# Design review: an antibody Fv against CspA

The target was cold shock-like protein CspA: MNGTVKWFNKKKGYGFIEPEDGGKDVFVHITAVEKSGLGILNEGQKITFSTETKDGKTSACDLKPI

The starting Fv, numbered sequentially along each chain, was: VH: QVQLQESGPGLVKPSETLSLTCTVSGGSVSSIDVSWGWIRQPPGKGLEWIGSINSARRAYYNPSLKSRVTISVDTSKNQFSLKMNSMTAADTAVYYCARDDIDPHQYRTGKDTSRIKYWGQGTLVTVSS VL: QSALTQPPSVSGAPGQRVAISCTGSSANIGARNSVHWYQQLPRTAPKLLIYGNNKRASGVPDRFSGSQSGTSASLVITGLQPEDEADYFCQSDSSNKEYDVFGTGTKVTVL

Predicted starting complex, target first:
Amino acid sequence: MNGTVKWFNKKKGYGFIEPEDGGKDVFVHITAVEKSGLGILNEGQKITFSTETKDGKTSACDLKPI
Amino acid sequence: QVQLQESGPGLVKPSETLSLTCTVSGGSVSSIDVSWGWIRQPPGKGLEWIGSINSARRAYYNPSLKSRVTISVDTSKNQFSLKMNSMTAADTAVYYCARDDIDPHQYRTGKDTSRIKYWGQGTLVTVSS
Amino acid sequence: QSALTQPPSVSGAPGQRVAISCTGSSANIGARNSVHWYQQLPRTAPKLLIYGNNKRASGVPDRFSGSQSGTSASLVITGLQPEDEADYFCQSDSSNKEYDVFGTGTKVTVL
Repeated sequence: MNGTVKWFNKKKGYGFIEPEDGGKDVFVHITAVEKSGLGILNEGQKITFSTETKDGKTSACDLKPI
Repeated sequence: QVQLQESGPGLVKPSETLSLTCTVSGGSVSSIDVSWGWIRQPPGKGLEWIGSINSARRAYYNPSLKSRVTISVDTSKNQFSLKMNSMTAADTAVYYCARDDIDPHQYRTGKDTSRIKYWGQGTLVTVSS
Repeated sequence: QSALTQPPSVSGAPGQRVAISCTGSSANIGARNSVHWYQQLPRTAPKLLIYGNNKRASGVPDRFSGSQSGTSASLVITGLQPEDEADYFCQSDSSNKEYDVFGTGTKVTVL
């Protein structure tokens, strides 16, 4: 999926990605960012991502810059 | 139930280093949906955020204190710590450890409503000769 | 470093309404930043009162309410009670989102 980082709170370690297809904003946690080989996310950053669901909570994973 | 307890010296001499530890019970310092912070309050004054450390172990500090502050986590003891160098009388304050939680509903709202949900009791640190 | 601006004190008689303002810049209080409120009773740790602008923490009476508009937030206490006499602090993010910012604090006095 393609999207744009809506915002990322660096000190709290989470943020949201706005999907290009107009779907709901997707939660992203700092642990997924680091597992993807990135350090942080910045507002407005263009990114590709997958989603995963645990315990009814959907979050971004496999993040790659565009 | 999560509880936080500060420990460390109540008296520090000028120019020395303050070391405080926060012991976490009823939860883990390795929890991912939280960050761990330190806040202080000089007697009769307001709250000042010192810094915090997130679950990726990245620390963020108040710019006015950044040069002399270190926050770290010890997973083996389920603790996190504050080190503050070069203490002066202006650093006399009650020091609180705290846990900042992501709101469970946050996964759907797109807004940043994380907040300090748990506070320690606070420990007075006096800087005096 | 800038703090969020609050009045130093407000007062009211029991049963009255008091309001506490919390004023920041557009970078501190706005679209993606929420304002949180903490109550600090004398000689105690602060306690979360309101979060996410207008959500009451568990156990907080509904006479406490919060709101946000533009670069300001407000905490309102209706039906003021003697036990509401405390210091109240607002909080939000810094403009660069790298540190938290507390308000200057407001002492509520019950007459």

All structures and binding effects described here were predicted by computation, not measured.

## VH at the target's aromatic residues

Step 1 changed VH serine 55 to glycine, tyrosine 60 to serine and isoleucine 102 to valine, which appeared highly detrimental to predicted binding. VH Val102 kept target Tyr14 but no longer reached Phe27, Ser60 lost the packing against target Lys10, and Gly55 had no stable contact. Any of these smaller side chains could have contributed.

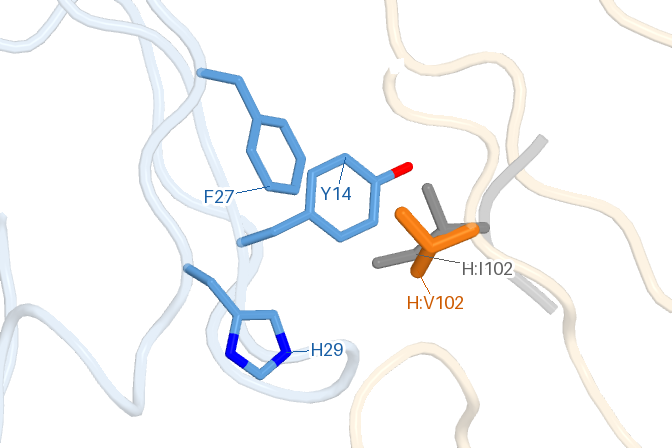
VH isoleucine 102 to valine, with the old side chain gray, the new one orange, and target Tyr14, Phe27 and His29 blue. Dashes in these pictures mark polar contacts in a single prediction; the text follows the consensus of the predictions, so the two can differ.

In step 2, the predicted outcome of VH tyrosine 60 to histidine, VH tyrosine 107 to phenylalanine and VL arginine 32 to leucine was weaker binding. VH His60 lost target Lys10, Phe107 lost target Phe27 and Lys57, and uncharged VL Leu32 could not keep the salt bridge to target Glu43.

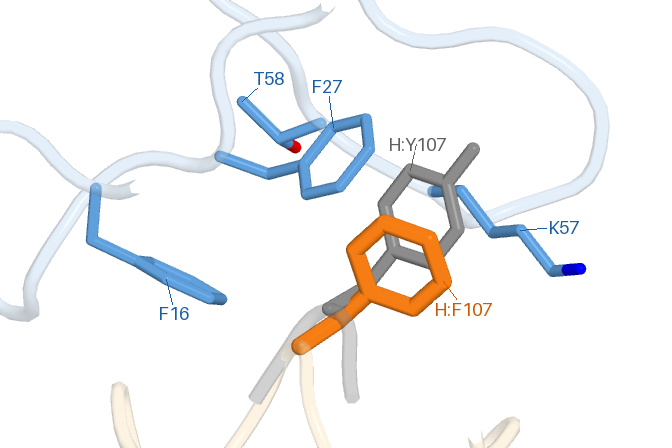
VH tyrosine 107 to phenylalanine, with target Phe16, Phe27 and Lys57.

Computationally, the step 3 binder, carrying VH asparagine 54 to glutamine, threonine 113 to tryptophan and serine 114 to tryptophan, bound far less favorably than the parent, the best design so far. VH Asn54 had hydrogen-bonded to the target Lys10 backbone, and Ser114 to target Lys12 and Tyr14. The variant could not be placed reliably, so crowding by the tryptophans remained a conjecture.

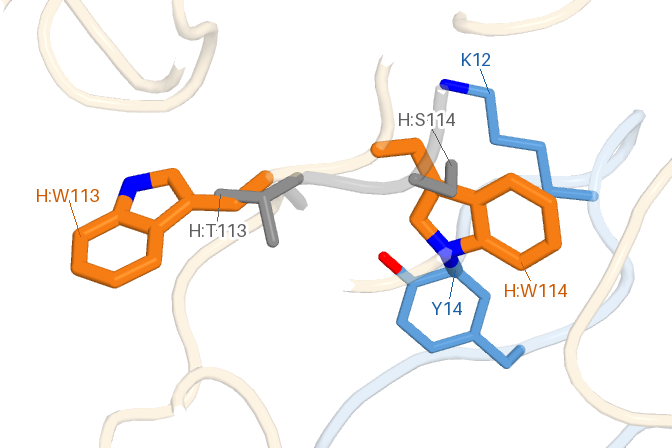
VH threonine 113 and serine 114, each to tryptophan, with target Lys12 and Tyr14.

When step 4 changed VH isoleucine 32 to alanine, alanine 56 to proline and tyrosine 107 to glycine, predicted binding went down. VH Pro56 added contact with target Glu34, but Ala32 kept only its backbone hydrogen bond to target His29. VH Gly107 had no side chain to lay against target Phe27 and Lys57.

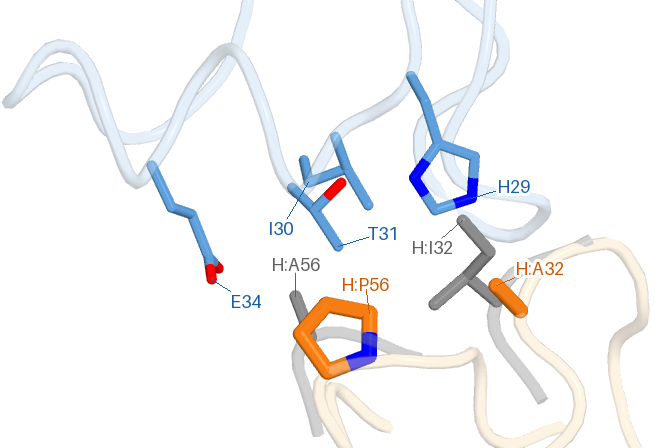
VH alanine 56 to proline and isoleucine 32 to alanine, with target His29, Ile30 and Glu34.

## The target's lysine loop and helix

Step 5 examined VH aspartate 100 to glutamate, and the result was a predicted loss relative to the parent. Aspartate had rested against target Lys12, whereas glutamate formed salt bridges with Lys11 and Lys12. These contacts did not explain the loss; perhaps the longer side chain fitted poorly.

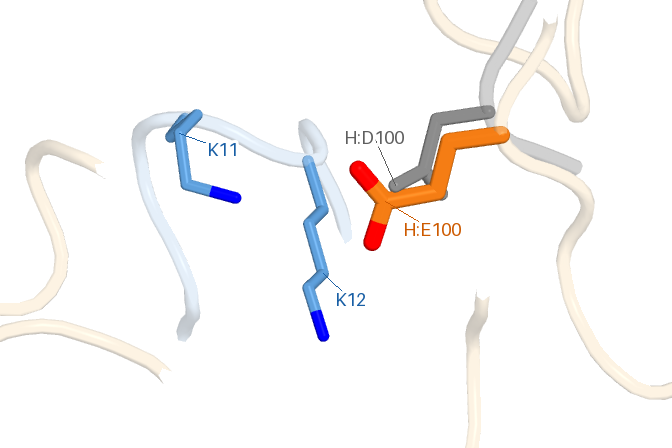
VH aspartate 100 to glutamate, with target Lys11 and Lys12.

For step 6, VH asparagine 54 to tyrosine, the direction of predicted binding was downward. The ring touched target Lys11, Lys12, Gly13 and Ile30, but the hydrogen bond to the Lys10 backbone disappeared, as did VH Ala56's contact with target Ile30. Broader packing apparently could not replace a well-placed amide.

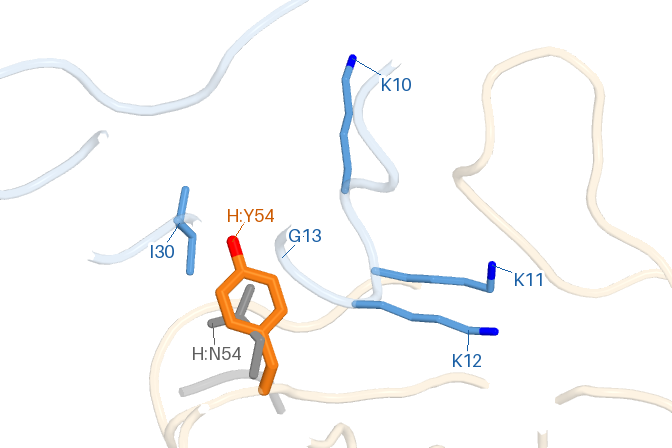
VH asparagine 54 to tyrosine, with target Lys10 through Gly13 and Ile30.

Step 7 combined VH alanine 56 to lysine, VH glutamine 106 to phenylalanine and VL tyrosine 99 to glutamate, and appeared highly detrimental to modelled binding. VH Lys56 gained a salt bridge to target Glu34, and Phe106 traded a hydrogen bond to target Tyr14 for contact with Phe27. VL position 99 still only grazed target Lys11. The contacts left so large a loss unexplained.

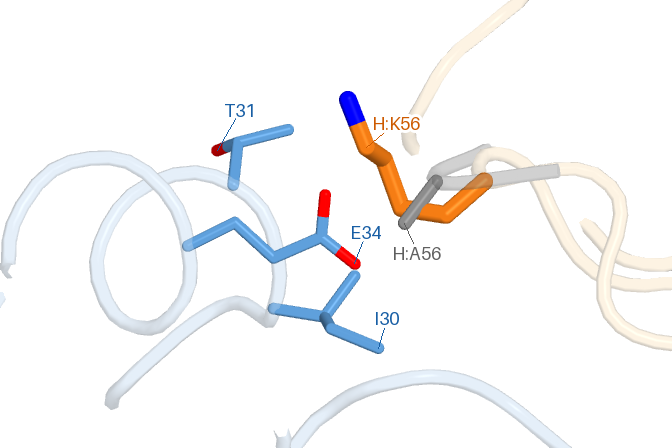
VH alanine 56 to lysine, with target Ile30, Thr31 and Glu34.

In step 8, the outcome of VH isoleucine 32 to glutamate, asparagine 54 to valine and aspartate 100 to tyrosine was a loss of predicted binding. VH Glu32 left target His29 to pair with Lys35, Val54 could not hydrogen-bond to the target Lys10 backbone, and Tyr100 found no lasting partner.

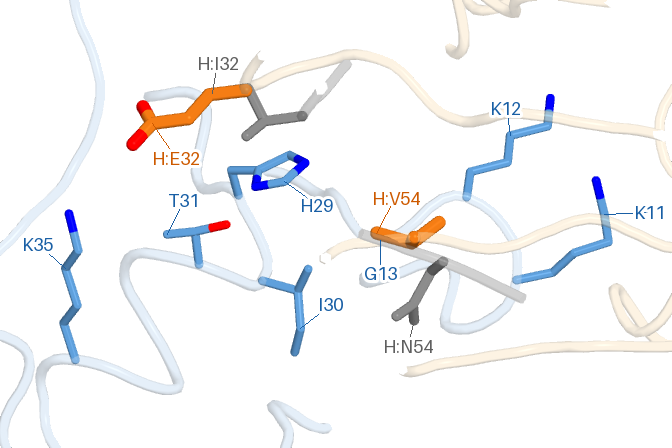
VH asparagine 54 to valine and isoleucine 32 to glutamate, with target Lys12, Gly13, His29 and Lys35.

## CDR-L3 and the VH loops

Computationally, the step 9 binder, carrying VH isoleucine 32 to arginine, VH lysine 111 to glutamate and VL lysine 97 to asparagine, bound more favorably and became the parent. VL Asn97 settled against target Asn9 and made a backbone-to-backbone hydrogen bond with Lys11, while both VH positions kept their contacts. Removing two lysines may also have suited this lysine-rich surface, but no mutation was tested alone.

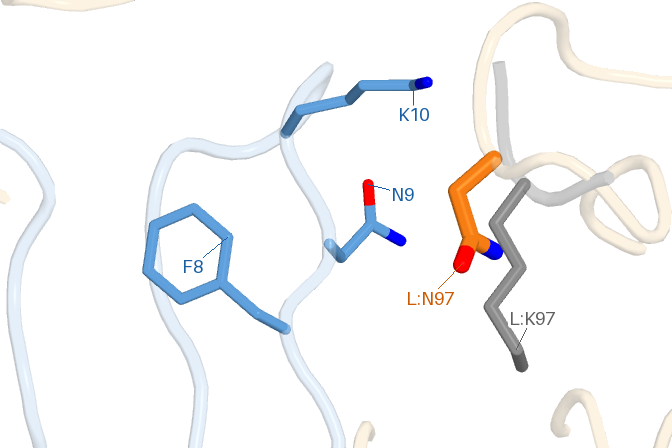
VL lysine 97 to asparagine, with target Phe8, Asn9 and Lys10.

When step 10 changed VH isoleucine 102 to leucine, VH glutamate 111 to methionine and VL aspartate 100 to glycine, predicted binding fell steeply. VH Leu102 lost target Phe27, as valine had, and Met111 only brushed target Trp7. VL Gly100 lacked the carboxylate that had paired with target Lys11.

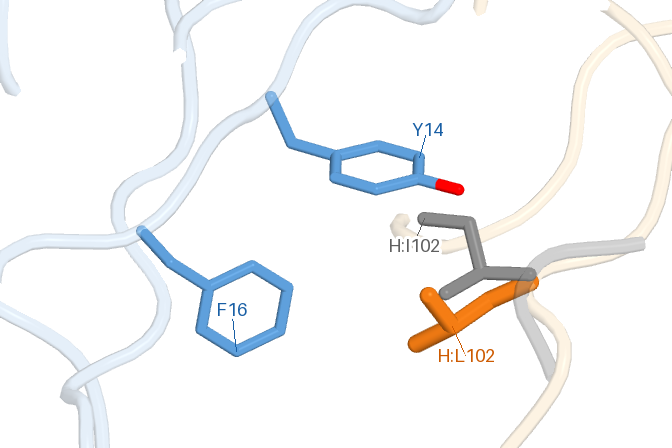
VH isoleucine 102 to leucine, with target Tyr14 and Phe16 and the old binder overlaid on the new pose.

Step 11 examined VH asparagine 54 to glutamine, VH isoleucine 102 to leucine and VL aspartate 93 to threonine, and the result was a large predicted loss. VL Asp93 had held target Asn9 by a hydrogen bond and Lys11 by a salt bridge. No dependable pose emerged to show what replaced them.

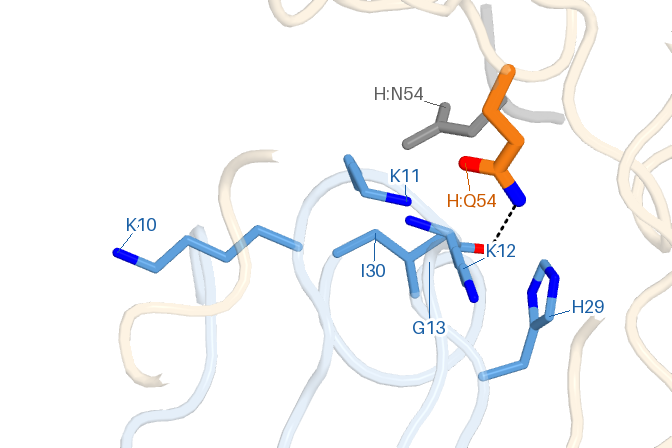
VH asparagine 54 to glutamine, with target Lys10 through Gly13, His29 and Ile30.

For step 12, VH tyrosine 60 to valine, VH aspartate 100 to tyrosine and VL aspartate 93 to threonine, the predicted direction was sharply downward. VL Thr93 lost the bonds to target Asn9 and Lys11, VH Val60 lost target Lys10, and VH Tyr100 made no stable contact. Removing two acids beside the lysine loop was plausibly costly.

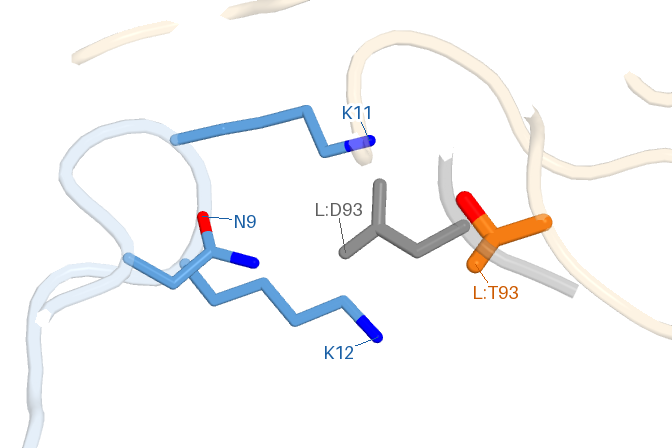
VL aspartate 93 to threonine, with target Asn9, Lys11 and Lys12.

Step 13 combined VH tyrosine 60 to asparagine, VH serine 114 to isoleucine and VL aspartate 93 to serine, and appeared severely detrimental to predicted binding. The original residues had together engaged target Lys10, Lys11 and Lys12. The variant's placement was too uncertain to interpret.

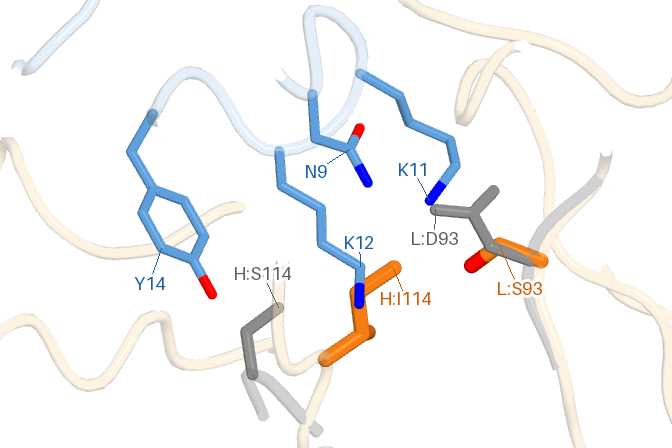
VH serine 114 to isoleucine and VL aspartate 93 to serine, overlaid on the parent's pose, with target Asn9, Lys11, Lys12 and Tyr14.

## CDR-H3 and CDR-H1

In step 14, the outcome of VH isoleucine 102 to methionine was a gain in predicted binding, and the mutation was carried forward. Methionine kept both target Tyr14 and Phe27, unlike valine and leucine, suggesting that its flexible, unbranched chain suited these rings. Nearby, VH Gly110 gained a backbone hydrogen bond to target Lys6, although VH Asp112 and Ser114 lost some contacts with target Tyr14.

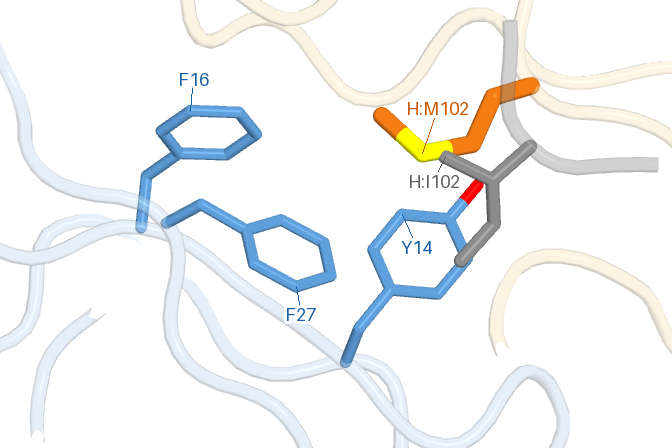
VH isoleucine 102 to methionine, with target Tyr14, Phe16 and Phe27.

Computationally, the step 15 binder, carrying VH aspartate 33 to glutamate, VH arginine 108 to glutamate and VL serine 34 to tyrosine, bound more favorably and became the parent. The longer VH Glu33 formed a salt bridge with target Lys57, and VH Met102 now also reached target Phe16. VH Glu108 and VL Tyr34 made little or no contact, so the bridge was a plausible but untested explanation.

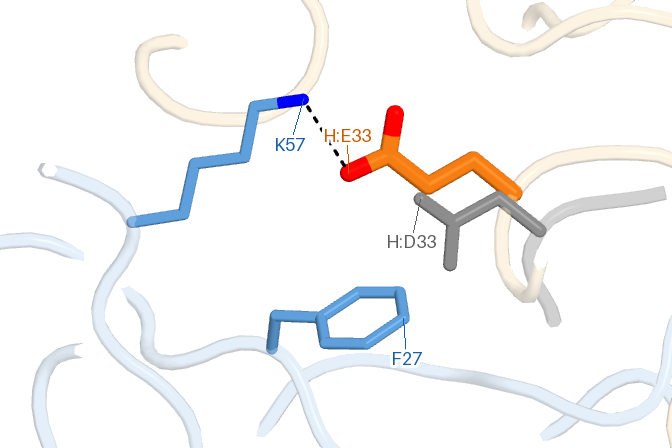
VH aspartate 33 to glutamate, with target Phe27 and Lys57.

When step 16 changed VH aspartate 100 to leucine, VH serine 114 to proline and VL tyrosine 99 to serine, predicted binding dropped sharply. VH Pro114, lacking a hydroxyl and a backbone NH, lost the hydrogen bonds to target Lys12 and Tyr14, and VH Leu100 had no lasting contact. VL Ser99 gained a backbone hydrogen bond to target Lys11, but VL Asn97 lost its own.

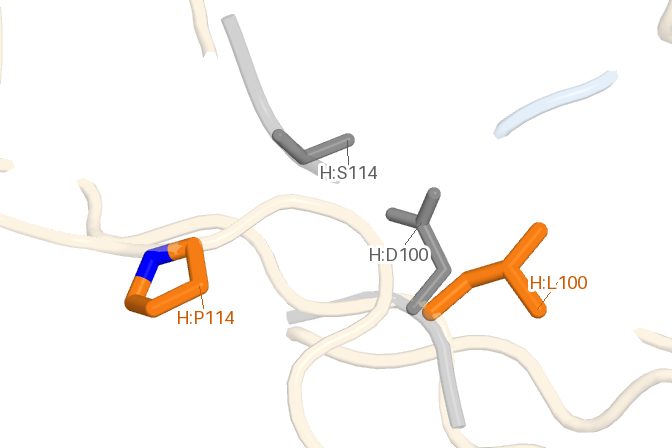
VH serine 114 to proline and aspartate 100 to leucine, with the old binder overlaid on the new pose.

Step 17 examined VH tyrosine 107 to arginine, and the result was approximate parity in predicted binding, so the parent stayed. Arginine preserved the packing against target Phe27 and Lys57 and hydrogen-bonded to the Thr58 backbone, while VL Arg32 lost its salt bridge to target Glu43. A long side chain with a polar tip apparently sufficed.

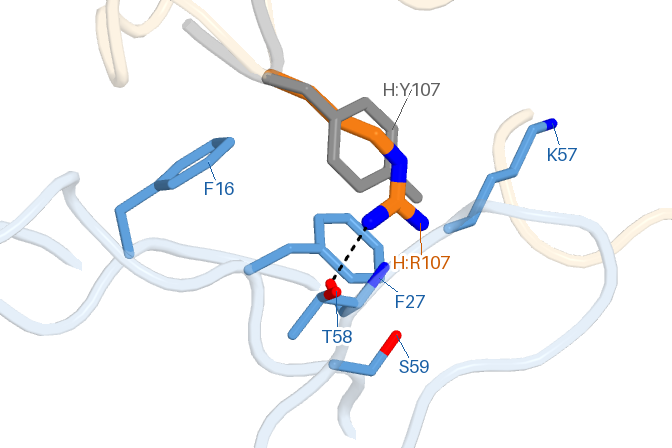
VH tyrosine 107 to arginine, with target Phe27, Lys57 and Thr58.

For step 18, VH arginine 32 to glutamine, aspartate 100 to tyrosine and serine 114 to aspartate, the predicted direction was downward. VH Gln32 kept target His29, Asp114 formed a salt bridge with target Lys12, and Tyr100 again lacked a partner. The contacts offered no clear cause.

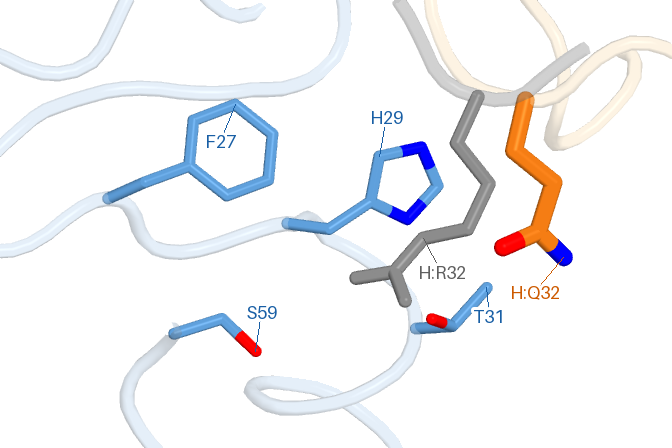
VH arginine 32 to glutamine, with target Phe27, His29 and Thr31.

## The whole interface

The best design carried the mutations of steps 9, 14 and 15 and was predicted, with a confidently modelled interface, to bind far better than the start: VH: QVQLQESGPGLVKPSETLSLTCTVSGGSVSSREVSWGWIRQPPGKGLEWIGSINSARRAYYNPSLKSRVTISVDTSKNQFSLKMNSMTAADTAVYYCARDDMDPHQYETGEDTSRIKYWGQGTLVTVSS VL: QSALTQPPSVSGAPGQRVAISCTGSSANIGARNYVHWYQQLPRTAPKLLIYGNNKRASGVPDRFSGSQSGTSASLVITGLQPEDEADYFCQSDSSNNEYDVFGTGTKVTVL

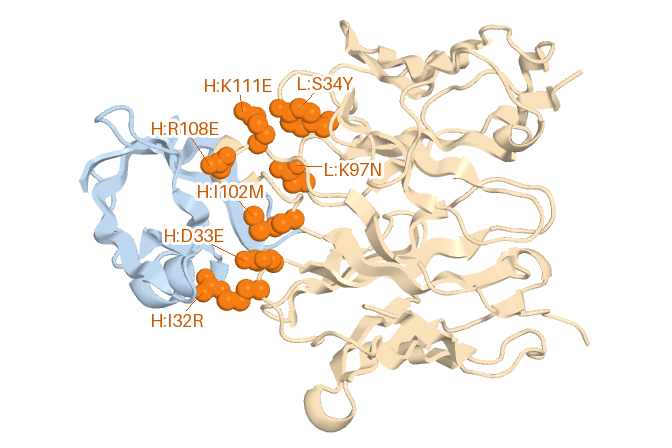
The final complex, with the target pale blue, the binder pale orange and the mutated side chains as orange spheres.

The predictions favored acidic and small polar groups around target Lys10 to Lys12. VL Asp93, Glu98 and Asp100 and VH Asp112 supplied salt bridges, VH Asn54, VH Ser114 and VL Asn97 supplied hydrogen bonds, and VH Trp49 and Tyr60 added aromatic packing. Against target Tyr14, Phe16 and Phe27, they favored flexible, hydrophobic methionine at VH 102, with tyrosine or arginine at VH 107 covering target Phe27 and Lys57. VH Glu33, VH Arg58 and VL Arg32 offered opposite charges to target Lys57, Glu34 and Glu43, respectively.

The predictions disfavored enlarging VH Asn54 or VH Asp100, even when contacts were added. Replacing VH Tyr60 or Ser114, or removing the CDR-L3 aspartates, also accompanied predicted losses, though only in combination with other mutations.